Student: The target is N-acetylmuramoyl-L-alanine amidase from a Clostridiales bacterium: MVKVFLNPSNQDYNDYVGGGNEEEYMNLIVDAMIPYLRASGIQFERSSPWESLTEVIERTNEEPFDYVLSLQSASAPPDLAEMLRGPEVYFYAFSHRGRAAAQLVESNLKAIYPQPNLVSSIPNKTSRILRDAPRPSVLVNVGYHDNATDAQWIRENIDTIARQLVLSISEYLGTPFVDIGETDLFGRRSLNKMGVL

The starting antibody Fv has heavy (HC) and light (LC) chains, each numbered sequentially: VH: QVQLQESGPGLVKPSETLSLTCTVSGYSIRLASSLNWIRQPFGKGLEWMGYIYSVELDNFNPSLKNRVTISRDTSKNQFSLKLSSVTAADTAVYYCARIRKRRSKDYWGQGTTVTVSS VL: DIQMTQSPSSLSASVGDRVTITCRASQDISKYLNWYQQKPGKAPKLLIYYTSNLGSGVPSRFSGSGSGTDYTFTISSLQPEDIATYFCQQGYSGSWTFGGGTKLEIK

Tutor: All structures and binding effects here are computed predictions, not measurements.

Student: Is it true that LC Ser93→Lys would leave binding unaffected?

Tutor: No, predicted binding rises. Serine has no steady contact, whereas lysine reaches target Glu55. That new salt bridge apparently outweighs one lost between HC Arg100 and target Asp12. This variant becomes the parent.

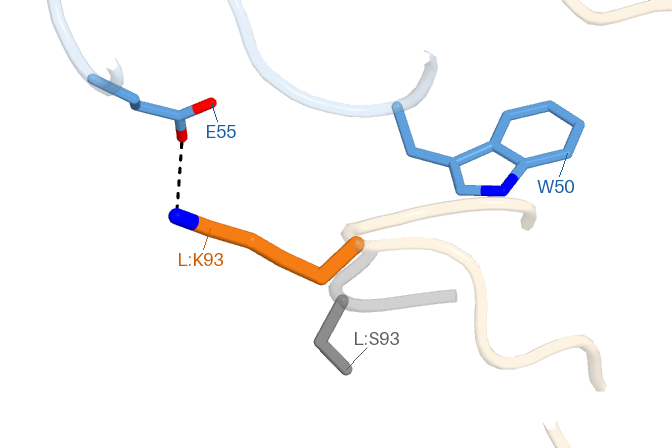
LC Ser93→Lys beside target Trp50 and Glu55, with the old side chain gray, the new orange and target residues blue. Throughout, dashed lines are the polar contacts of just the one model drawn; the discussion ignores those that don't recur across predictions.

Student: Do HC Arg30→Trp, Tyr53→Asn and Ser54→Asp make it stickier?

Tutor: No, far less sticky in the prediction, so the parent stays. Its HC Arg30 touches target Leu28, and HC Tyr53 hydrogen-bonds to target Glu23. The variant has no reliable placement, and no single mutation can be blamed.

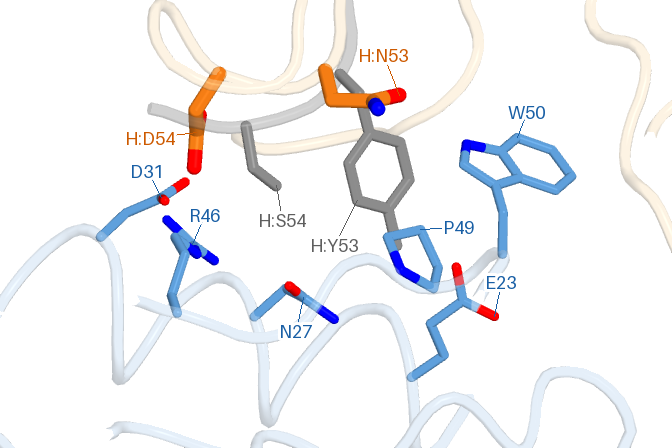
HC Tyr53→Asn and Ser54→Asp, overlaid on the parent's pose, near target Glu23, Asn27 and Asp31.

Student: What are HC Tyr27→Pro, Tyr53→Phe, Ser54→Val and Leu57→Val likely to do?

Tutor: Likely diminish binding greatly, so they are dropped. The modelled pose is uncertain, but the mutations remove the tyrosine hydrogen bonds to target Glu24 and Glu23, which may contribute.

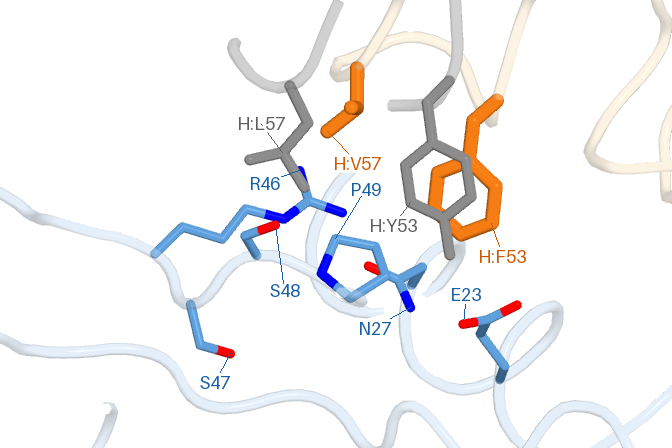
HC Tyr53→Phe and Leu57→Val near target Glu23, Arg46 and Pro49.

Student: Would HC Arg102→Lys leave binding unaffected?

Tutor: Yes, predicted binding is essentially unchanged, and arginine stays. Both residues hydrogen-bond to target Asp12 through their backbone, which probably explains the tolerance.

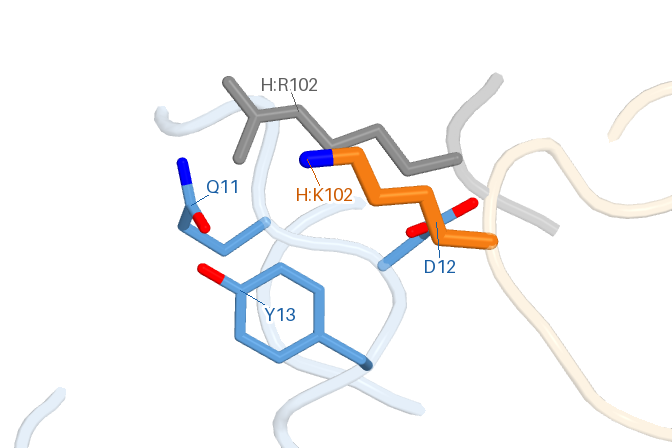
HC Arg102→Lys beside target Asp12 and Tyr13.

Student: Does HC Glu56→Asp with LC Lys93→Ser, Gly94→Ser and Trp96→Ile make it stickier?

Tutor: No, it is predicted to be less sticky and is set aside. The parent's salt bridges to target Arg38 and Glu55, and its packing against target Trp50, are all at risk. Without a dependable pose, the cause remains open.

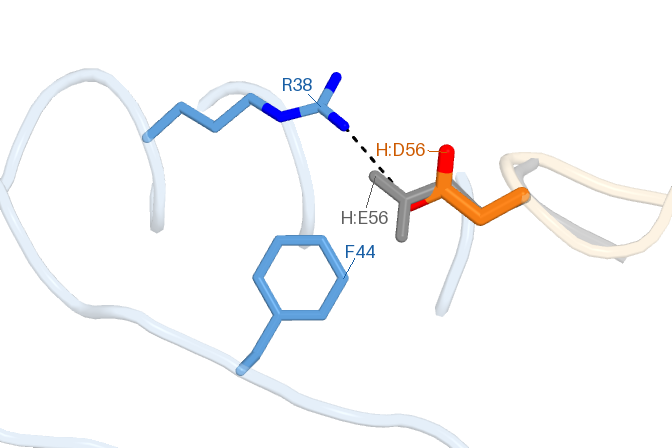
HC Glu56→Asp beside target Arg38 and Phe44.

Student: What's HC Glu56→Tyr likely to do?

Tutor: Diminish binding, by the prediction, so glutamate stays. Tyrosine still lies against target Phe44, but a hydrogen bond replaces the salt bridge to target Arg38. The negative charge seems to matter.

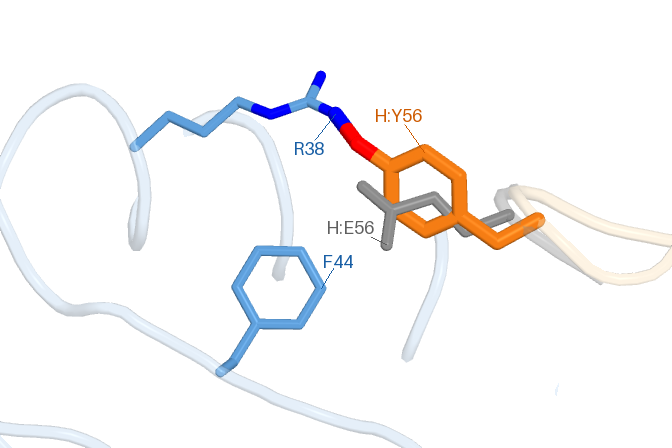
HC Glu56→Tyr beside target Arg38 and Phe44.

Student: Is it true that HC Val55→Asn would leave binding unaffected?

Tutor: No, predicted binding drops sharply, and valine stays. Valine nestles against target Asp31 and Ile34 while its backbone hydrogen-bonds to target Asp31 and Arg46. Polar asparagine may suit that spot poorly, though no trustworthy pose confirms this.

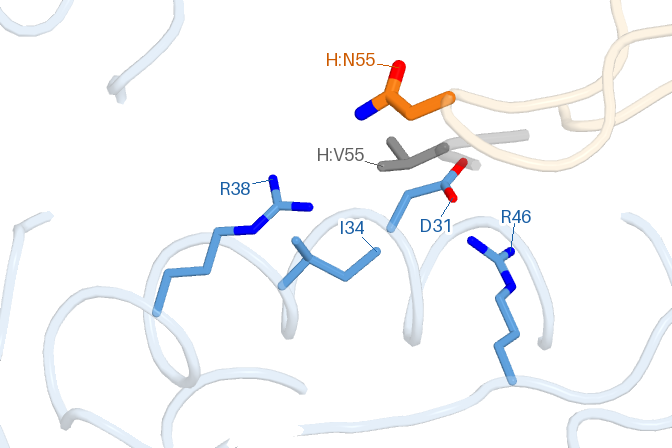
HC Val55→Asn among target Asp31, Ile34 and Arg46.

Student: Does HC Tyr27→Asn make it stickier?

Tutor: No, about equally sticky as modelled, so the parent stands. Tyrosine's hydrogen bond and packing with target Glu24 disappear without replacement, suggesting that they contribute little.

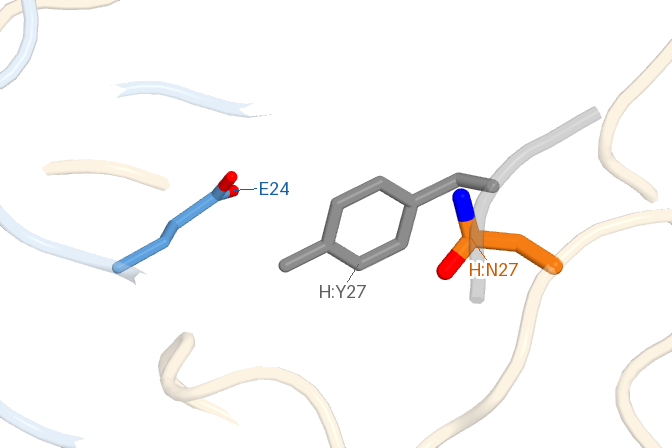
HC Tyr27→Asn beside target Glu24.

Student: What's HC Ser54→Tyr likely to do?

Tutor: It is expected to enhance binding greatly. Serine only grazes the target, while tyrosine hydrogen-bonds to target Glu23 and packs against it, Asn27 and Pro49. The ring appears to fill unused space. This variant is the new parent.

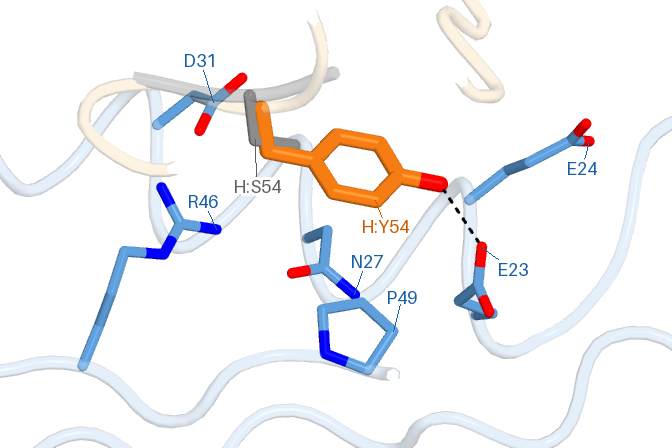
HC Ser54→Tyr among target Glu23, Asn27 and Pro49.

Student: Would HC Arg103→His with LC Lys93→Asn and Gly94→Met leave binding unaffected?

Tutor: No, computed binding drops, and none is kept. Histidine loses most of arginine's contact with target Asp12 and Tyr13, asparagine loses the bridge to target Glu55, and methionine merely brushes the surface. Either loss could matter, despite some new packing elsewhere.

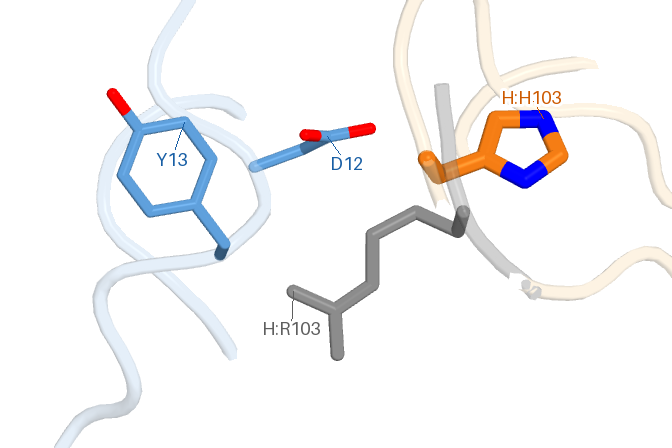
HC Arg103→His beside target Asp12 and Tyr13.

Student: Does HC Tyr53→Glu make it stickier?

Tutor: No, less sticky in the prediction, so tyrosine stays. A ring resting on target Pro49 and Trp50 gives way to a negative charge near target Glu23. Lost packing and repulsion probably both hurt.

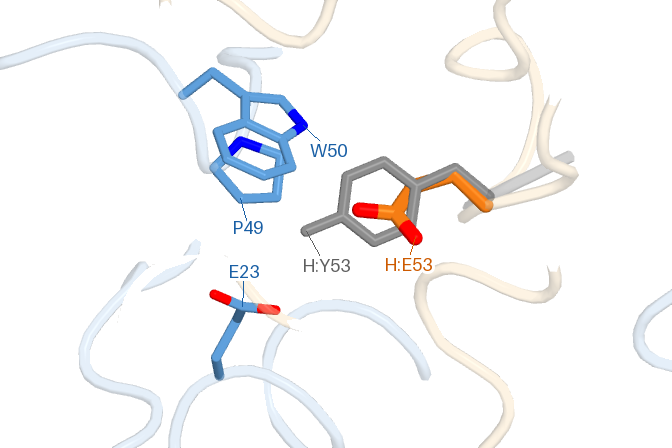
HC Tyr53→Glu near target Glu23, Pro49 and Trp50.

Student: What's HC Ser28→Asp with LC Tyr32→Arg and Trp96→Phe likely to do?

Tutor: Enhance predicted binding, and all three enter the parent. HC position 28 has no steady contact either way. Arginine newly skims target Trp50, Ser52 and Glu55, and phenylalanine retains the packing on target Trp50. LC Lys93 actually loses its salt bridge, so the contacts don't clearly explain the gain.

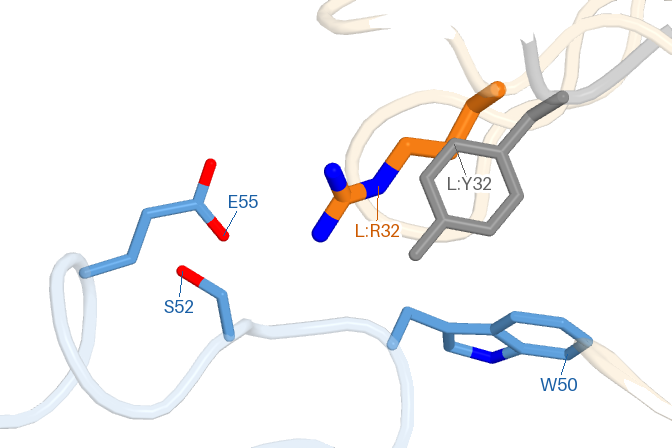
LC Tyr32→Arg near target Trp50, Ser52 and Glu55.

Student: Is it true that LC Gly91→His would leave binding unaffected?

Tutor: Yes, essentially unaffected as computed, so the parent is unchanged. Histidine reaches target Trp50 where glycine has no lasting contact, but an added contact need not bring a benefit.

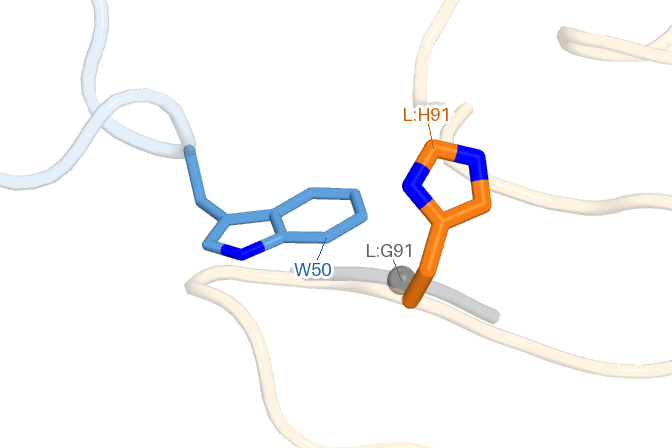
LC Gly91→His beside target Trp50.

Student: Does HC Tyr54→Leu make it stickier?

Tutor: No, it is predicted to be much less sticky, and tyrosine stays. Leucine still meets target Asn27 and Pro49 but loses target Glu23 and Glu24. HC Val55 also loses its backbone bond to target Asp31. Hydrophobic bulk alone seems insufficient here.

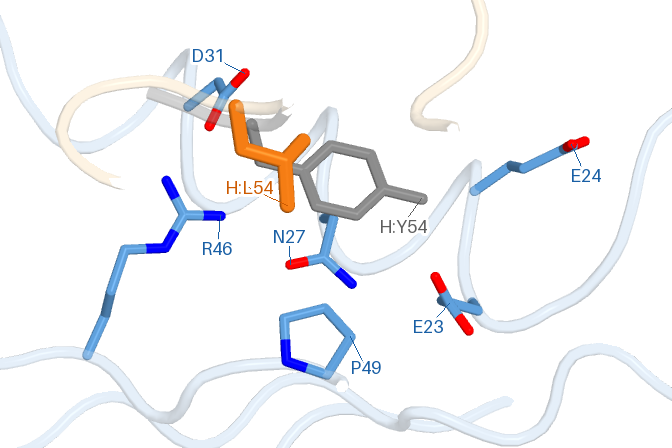
HC Tyr54→Leu among target Glu23, Asn27 and Pro49.

Student: What are HC Arg100→Gly, Lys101→Arg and Lys105→Ile with LC Gly91→His likely to do?

Tutor: They are expected to enhance binding, and all join the parent. Glycine gives up a hydrogen bond to target Asp12. HC position 101 trades salt bridges with target Asp12 and Glu23 for one with Asp15, while HC position 105 remains out of contact. LC His91 and HC Ile99 gain packing on target Trp50, and HC Arg102 and Arg103 gain hydrogen bonds. Glycine's flexibility may let the loop resettle, but only the histidine has a separate test, which is neutral.

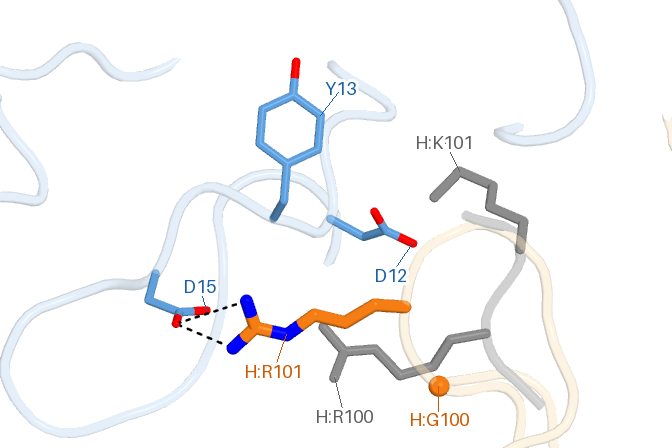
HC Lys101→Arg and Arg100→Gly near target Asp12, Tyr13 and Asp15, with the old binder overlaid on the new pose.

Student: Would HC Tyr54→Ser, Val55→Ile and Arg101→Lys with LC His91→Leu leave binding unaffected?

Tutor: No, predicted binding drops, so the parent stays. Isoleucine, lysine and leucine preserve their predecessors' contacts, whereas serine loses tyrosine's packing and its bond to target Glu23. That is the likeliest cause, though this variant doesn't isolate it.

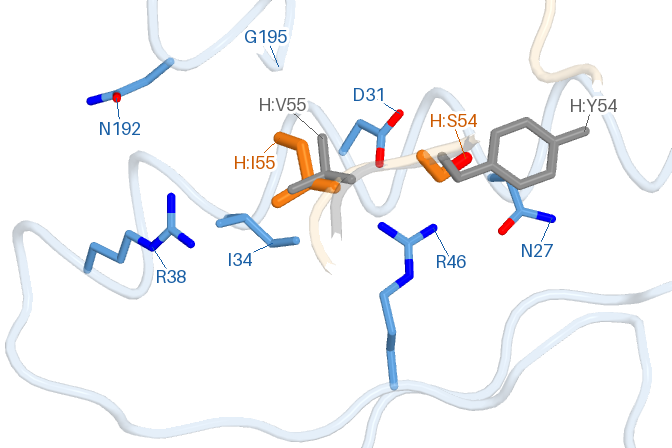
HC Val55→Ile and Tyr54→Ser near target Asn27, Asp31, Ile34 and Arg46.

Student: Which design is best overall?

Tutor: The current parent, predicted to bind far better than the start. It carries HC Ser28→Asp, Ser54→Tyr, Arg100→Gly, Lys101→Arg and Lys105→Ile, plus LC Tyr32→Arg, Gly91→His, Ser93→Lys and Trp96→Phe.

Its sequence is: VH: QVQLQESGPGLVKPSETLSLTCTVSGYDIRLASSLNWIRQPFGKGLEWMGYIYYVELDNFNPSLKNRVTISRDTSKNQFSLKLSSVTAADTAVYYCARIGRRRSIDYWGQGTTVTVSS VL: DIQMTQSPSSLSASVGDRVTITCRASQDISKRLNWYQQKPGKAPKLLIYYTSNLGSGVPSRFSGSGSGTDYTFTISSLQPEDIATYFCQQHYKGSFTFGGGTKLEIK

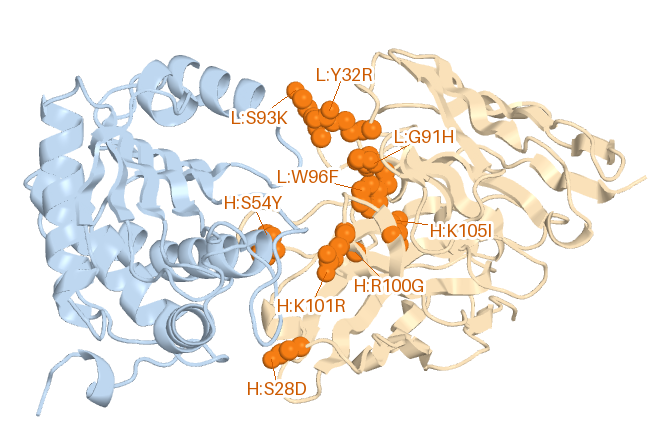
The final complex, target pale blue and binder pale orange, with side chains that differ from the start as orange spheres.

Student: What does this target want from a binder?

Tutor: The predictions most clearly favor tyrosine at HC 54, combining ring packing with a hydrogen bond to target Glu23. Around it, they favor tyrosine at HC 53 against target Pro49 and Trp50, hydrophobic valine at HC 55 against target Ile34, and glutamate at HC 56 facing target Arg38.

In the best model, HC Arg98, Arg101 and Arg103 pair with the target's acidic Asp12, Asp15, Glu23 and Glu24, and rings from both chains surround target Trp50, though these contributions are less well separated. The predictions argue against serine or leucine at HC 54, a negative charge at HC 53, polar asparagine at HC 55, and losing the charge at HC 56.